Nanobody mutations against a winged helix-turn-helix protein

The target was a winged helix-turn-helix domain-containing protein from Bacillales.

Target sequence: MACMTDTGHLSESAKKLLKSIEKDNLTAQEISKKVGLPLFKVRSSLREMEELDLVVKDGDKFKMAPRAKEYFG

Starting nanobody (VHH, numbered sequentially): EVQLQASGGGFVQPGGSLRLSCAASGATSGIYAMGWFRQAPGKEREFVSAIMWRSGGTHYYADSVKGRFTISRDNSKNTVYLQMNSLRAEDTATYYCAWEQESSSGELYAYWGQGTQVTVSS

The two are predicted to dock like this:
Amino acid sequence: MACMTDTGHLSESAKKLLKSIEKDNLTAQEISKKVGLPLFKVRSSLREMEELDLVVKDGDKFKMAPRAKEYFG
Amino acid sequence: EVQLQASGGGFVQPGGSLRLSCAASGATSGIYAMGWFRQAPGKEREFVSAIMWRSGGTHYYADSVKGRFTISRDNSKNTVYLQMNSLRAEDTATYYCAWEQESSSGELYAYWGQGTQVTVSS
Repeated sequence: MACMTDTGHLSESAKKLLKSIEKDNLTAQEISKKVGLPLFKVRSSLREMEELDLVVKDGDKFKMAPRAKEYFG
Repeated sequence: EVQLQASGGGFVQPGGSLRLSCAASGATSGIYAMGWFRQAPGKEREFVSAIMWRSGGTHYYADSVKGRFTISRDNSKNTVYLQMNSLRAEDTATYYCAWEQESSSGELYAYWGQGTQVTVSS
């Protein structure tokens, strides 16, 4: 998983992405511009995070899922 | 519109090296970033590396390839390269070039090239 390290921790870019949607629901476009990552990387990371129940998709917007908080601790 | 030509794939033993290239042609104004993804059979496409076309060429790597793969660019040719060293069997995949542009309204669009096969086997 590109968003996870070998030890099951979030990568730095994954943490940055999740932090960007901690309080707001954002589209992939908005996330890309906010954190300064390429859109195709953001989309790939969101797909992986959705599979891991770290983000929830609502239409074109993404929000942090409750489970994601255990990775910030 | 934009056409992406990826090349350089092949068959190599573990520990070997390959260099991929991907040239963008057509309506290439507004380049924002280029990068590489890969997909092994039965798996989802995964991010490998990206390089920003502006801002001094900031680059990113998936943790699984850091220290082994190097991304670079030639802006005059709208071409991105991926130098793959210390290849392992788990690097076997179809490698896809990605190109991303920013429209006049600030929207980002991603385009994908046809894949090039990389096979790492003893």

All structures and outcomes below were computed predictions, and none was confirmed by experiment.

1. The first candidate carried A33L/E100Y. Binder Ala33 (CDR1) lay against target Pro38 and Phe40; binder Glu100 (CDR3) touched both, plus Leu39, and hydrogen-bonded to the backbone of Leu39 and Phe40. Predicted affinity decreased relative to the starting design, which remained the reference. No reliable pose emerged, possibly because tyrosine could not reproduce the carboxylate's hydrogen bonds.

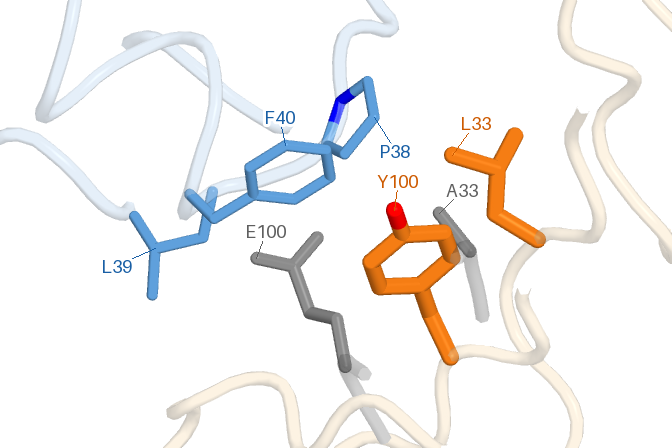
A33L/E100Y beside target Pro38, Leu39 and Phe40, with old side chains gray, new ones orange and target residues blue. Dashes in these pictures mark polar contacts in a single prediction; the discussion ignores those that don't recur across predictions.

2. A33F/L108D changed Ala33 together with CDR3 Leu108, which touched target Lys33 and Leu39 and bonded through its backbone to target Gln29. Predicted affinity decreased, and the binder's placement was uncertain. Phenylalanine may have crowded the interface, or aspartate may have suited nonpolar Leu39 poorly.

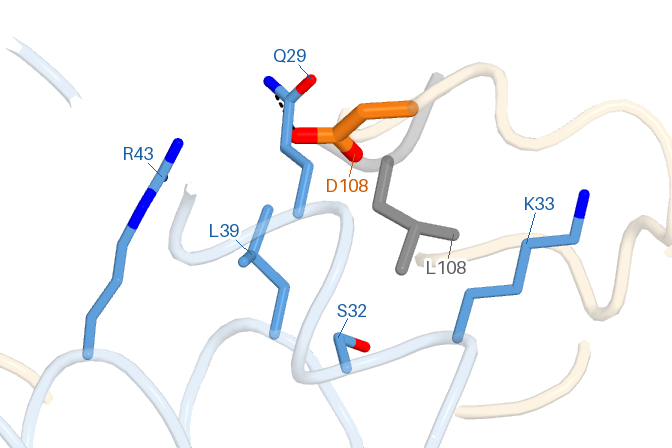
L108D with target Gln29, Ser32, Lys33, Leu39 and Arg43.

3. M52L/L108Y replaced CDR2 Met52, which rested on target Pro38, and Leu108, beside target Lys33 and Leu39. The result was a decrease in predicted affinity, with no dependable pose. A branched chain and a rigid ring may have fitted less well than the originals.

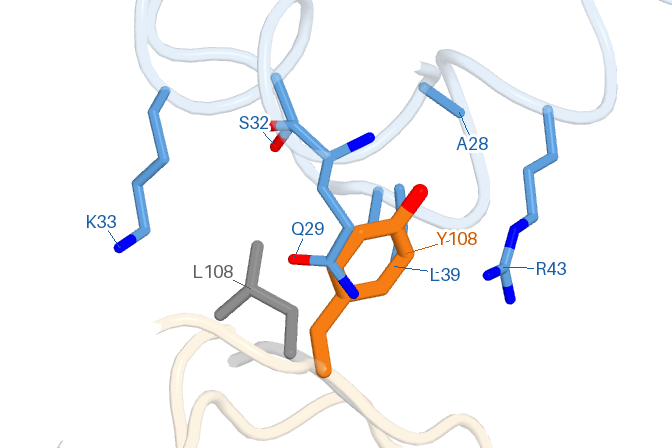
L108Y overlaid on the reference pose, with target Ala28, Gln29, Ser32, Lys33, Leu39 and Arg43.

4. A33W/E100Y put aromatic rings at two binder positions touching target Pro38 and Phe40. Predicted affinity decreased. The new contacts could not be established, but excess bulk and loss of the carboxylate were both plausible causes.

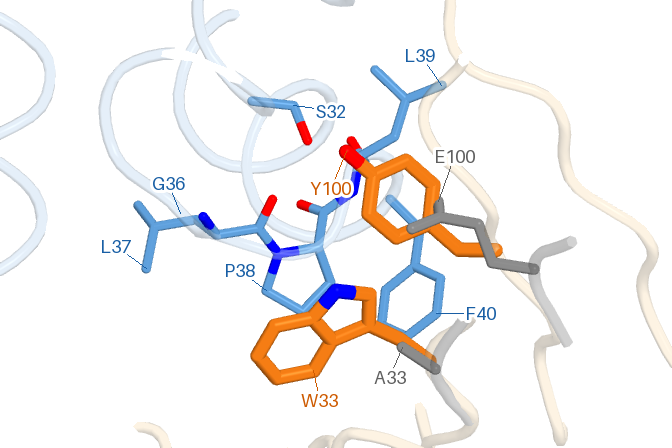
A33W/E100Y on the reference pose, with target Ser32, Gly36, Leu37, Pro38, Leu39 and Phe40.

5. A33K/G35N enlarged two CDR1 residues: Ala33, against target Pro38 and Phe40, and Gly35, which grazed Phe40. The pair decreased predicted affinity and left the complex poorly defined. Burying polar groups beside the target's aromatic ring could have been costly.

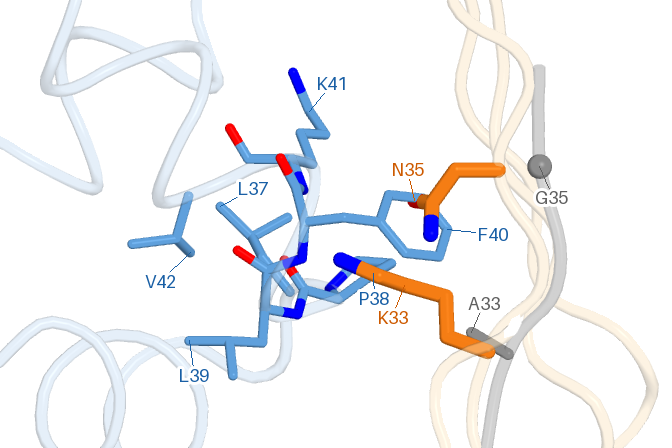
A33K/G35N on the reference pose, with target Leu37 through Val42.

6. E100L/G106R altered CDR3, where Glu100 bonded to the target backbone and the Gly106 backbone bonded to target Lys33. Predicted affinity decreased, without a trustworthy pose. Leucine's side chain cannot hydrogen-bond, and arginine may have been repelled by Lys33.

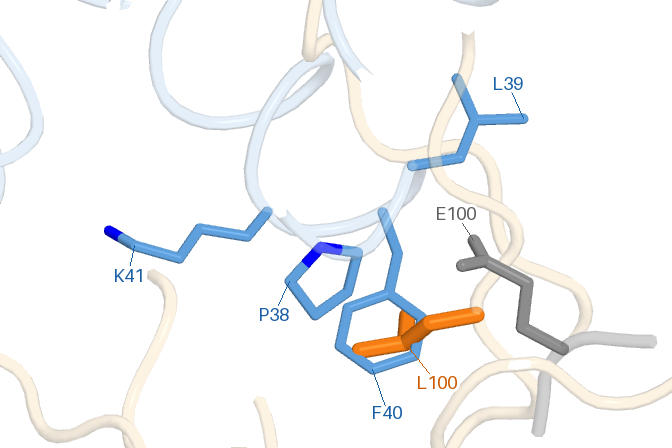
E100L on the reference pose, with target Pro38, Leu39, Phe40 and Lys41.

7. A33I/M52I introduced isoleucine at two binder positions contacting target Pro38. A decrease in predicted affinity followed. The binder could not be placed reliably, perhaps because stiff, beta-branched side chains fitted poorly around the proline ring.

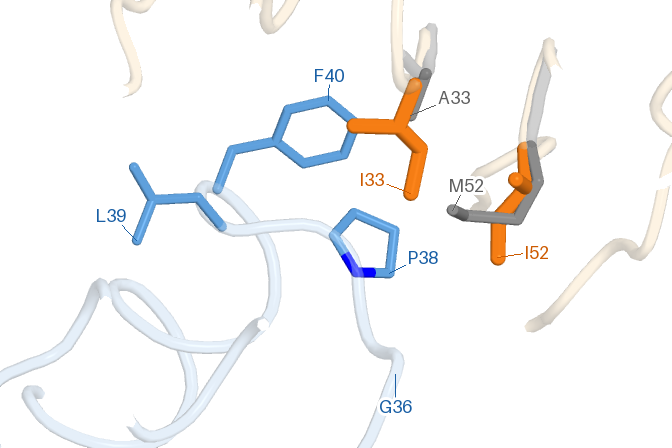
A33I/M52I on the reference pose, with target Gly36, Pro38, Leu39 and Phe40.

8. Y32D/G35I changed CDR1 Tyr32, which brushed target Ser32, Lys33, Leu37 and Pro38, and binder Gly35, near target Phe40. Predicted affinity decreased, and no clear pose formed. Although their contacts were light, these residues may have helped shape the binding surface.

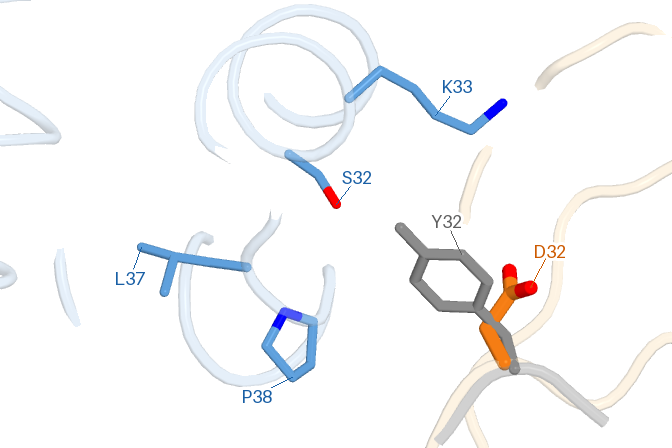
Y32D on the reference pose, with target Ser32, Lys33, Leu37 and Pro38.

9. A33L/L108Y added bulk at binder Ala33, facing target Pro38 and Phe40, and binder Leu108, facing target Lys33 and Leu39. This candidate decreased predicted affinity, as had both mutations with other partners. Its geometry was uncertain, so crowding remained only a possible explanation.

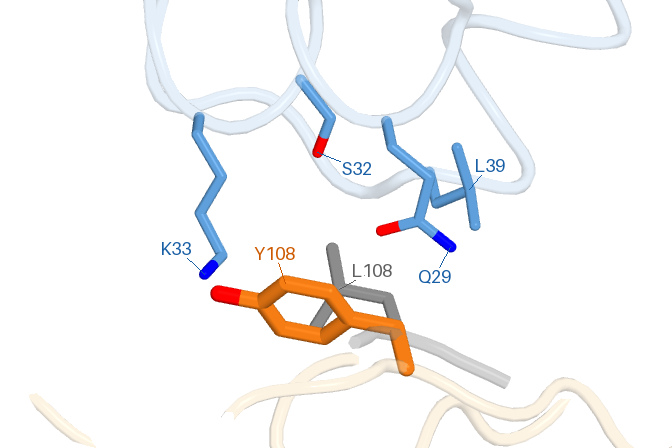
L108Y on the reference pose, with target Gln29, Ser32, Lys33 and Leu39.

10. E107H/A110T changed two CDR3 residues: Glu107 grazed target Gln29, and Ala110 had no consistent contact. Predicted affinity increased greatly, and this candidate became the reference. His107 now lay against Gln29, and Thr110 reached target Phe40. Both probably extended the interface while sparing its center, though their contributions could not be separated.

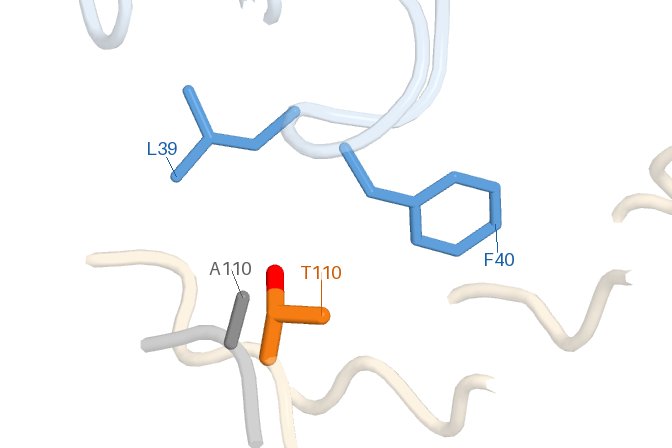
A110T with target Leu39 and Phe40.

11. A33Y/H107D replaced binder Ala33, against target Pro38 and Phe40, and binder His107, against target Gln29. Predicted affinity decreased sharply, with no reliable pose. Tyrosine was probably too large, and aspartate may have given up the histidine ring's contact.

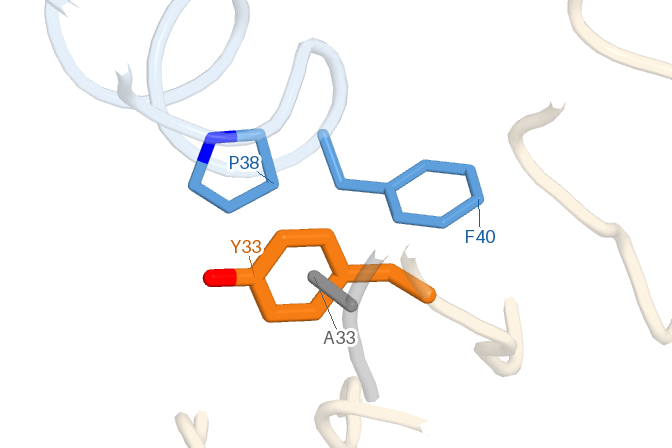
A33Y with target Pro38 and Phe40.

12. G35I/T110W enlarged two binder residues around target Phe40, which Gly35 skimmed and Thr110 contacted directly. There was a large decrease in predicted affinity. The arrangement was unresolved, but either side chain could have taken space the target's ring needed.

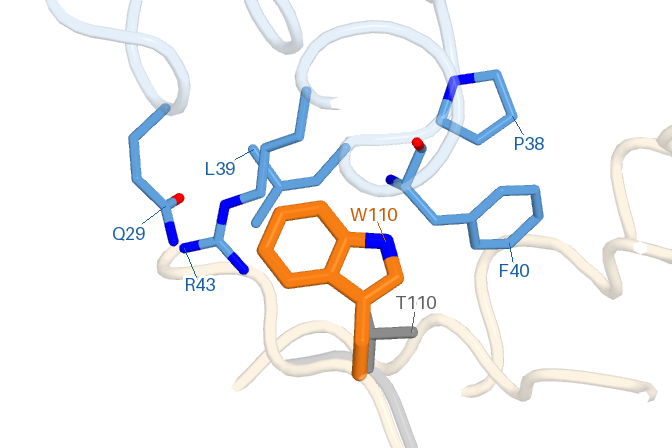
T110W on the reference pose, with target Gln29, Pro38, Leu39, Phe40 and Arg43.

13. E100D/L108K shortened the acid bonded to the backbone of target Leu39 and Phe40, and replaced the leucine touching target Lys33 and Leu39. Predicted affinity increased, making this the reference. Asp100 kept the backbone bonds, while Lys108 retained the bond to target Gln29 and the Leu39 contact and added a hydrogen bond to target Ser32. That bond, or the shorter acid's lower flexibility, may have outweighed the losses: target Lys33 lost its salt bridge to binder Glu102 and its bond to binder Gly106, and binder Trp112 left Phe40.

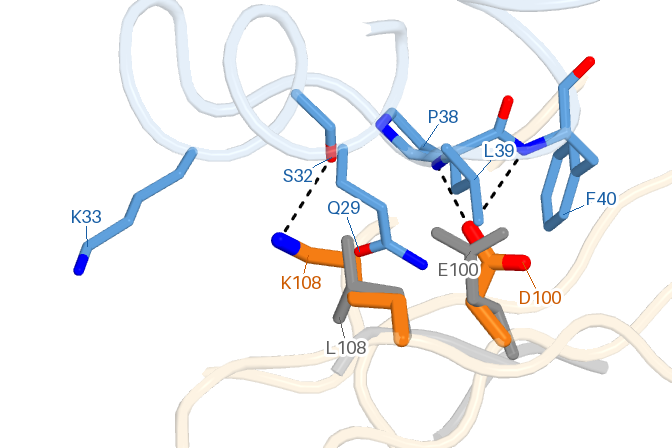
E100D/L108K with target Gln29, Ser32, Lys33, Pro38, Leu39 and Phe40.

14. Y32M/K108H replaced binder Tyr32, by then resting on target Pro38, and binder Lys108, bonded to target Ser32. Predicted affinity decreased greatly. Met32 made no lasting contact, and His108 lay against target Gln29 and Lys33 instead of Ser32 and Leu39. Binder His107 left Gln29, and binder Glu44 approached the like-charged target Glu51. These changes apparently outweighed the restored Glu102 salt bridge.

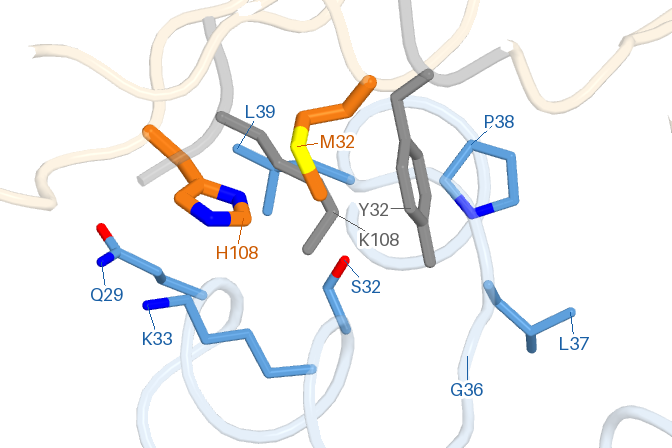
Y32M/K108H with target Gln29, Ser32, Lys33 and Gly36 through Leu39.

15. M34V/D100V changed CDR1 Met34, in marginal contact with target Phe40, and binder Asp100, bonded to the target backbone. A steep decrease in predicted affinity resulted, with no dependable pose. Valine probably left the backbone amides of target Leu39 and Phe40 without a partner.

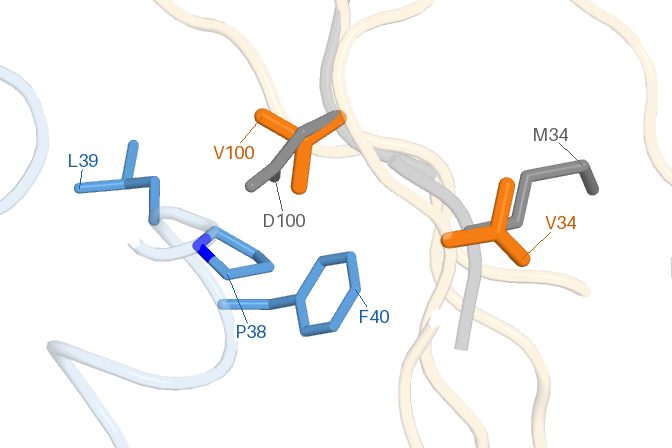
M34V/D100V on the reference pose, with target Pro38, Leu39 and Phe40.

16. D100I/H107S removed the same carboxylate and the ring lying on target Gln29. Predicted affinity decreased markedly. New contacts could not be assigned, but the result fitted a need for an acid at binder position 100.

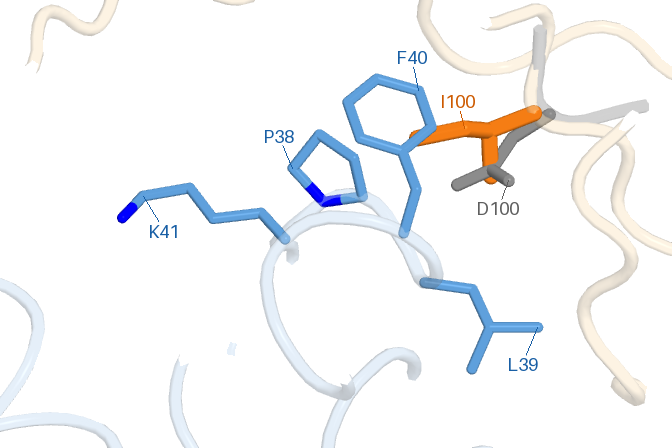
D100I on the reference pose, with target Pro38, Leu39, Phe40 and Lys41.

17. A98L/K108M changed CDR3 Ala98, against target Phe40, and binder Lys108, bonded to target Ser32. Predicted affinity decreased. Leu98 still touched Phe40, while Met108 contacted target Gln29, Lys33 and Leu39 but lacked the Ser32 bond. As in candidate 14, binder His107 left Gln29 and binder Glu44 neared target Glu51, suggesting that lysine helped set the binder's orientation.

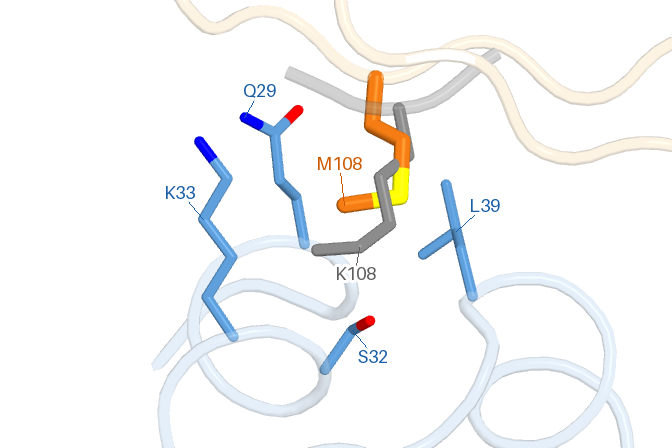
K108M with target Gln29, Ser32, Lys33 and Leu39.

18. S29F/W99V changed CDR1 Ser29, which had no consistent contact, and CDR3 Trp99, which grazed target Phe40. Predicted affinity increased, and both mutations were kept. Neither position gained contacts, and the backbone of binder Arg45 lost a hydrogen bond to target Arg47, so the contacts did not explain the gain.

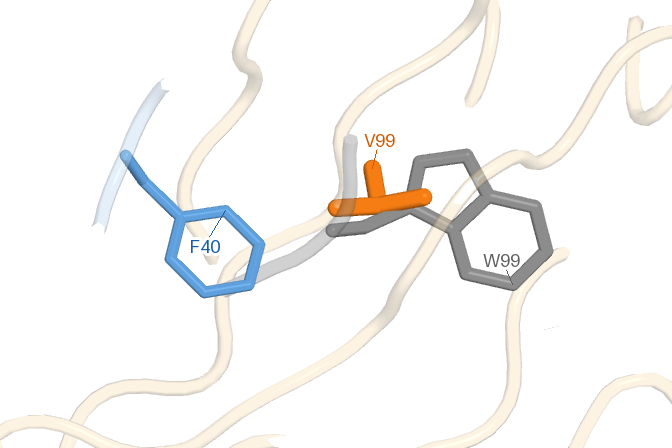
W99V with target Phe40.

Candidate 18 was the best overall. It carried S29F/W99V/E100D/E107H/L108K/A110T, with a confidently modelled interface and a large increase in predicted affinity over the start.

Final sequence: EVQLQASGGGFVQPGGSLRLSCAASGATFGIYAMGWFRQAPGKEREFVSAIMWRSGGTHYYADSVKGRFTISRDNSKNTVYLQMNSLRAEDTATYYCAVDQESSSGHKYTYWGQGTQVTVSS

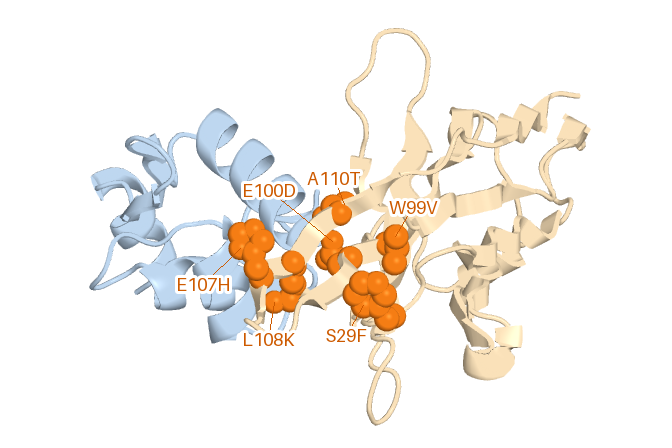
The whole final complex, with the target pale blue, the binder pale orange and side chains differing from the start as orange spheres.

Because mutations came in pairs, preferences at single positions remained inferences. The predictions favored a close, largely nonpolar fit around target Pro38 and Phe40. Binder Ala33, Ala50, Ala98, Thr110 and framework Phe37 surrounded Phe40, while binder Tyr32, Ala33 and Met52 covered Pro38. Framework Phe47 and Tyr60 lay against target Lys41. In CDR3, the predictions favored an acid at 100 for the backbone of target Leu39 and Phe40, histidine at 107, which finally hydrogen-bonded to target Gln29, and lysine at 108 to reach target Ser32. They disfavored candidates that enlarged binder Ala33 or Gly35, put tryptophan at 110, removed the acid at 100, or replaced Tyr32, Met52, His107 or Lys108.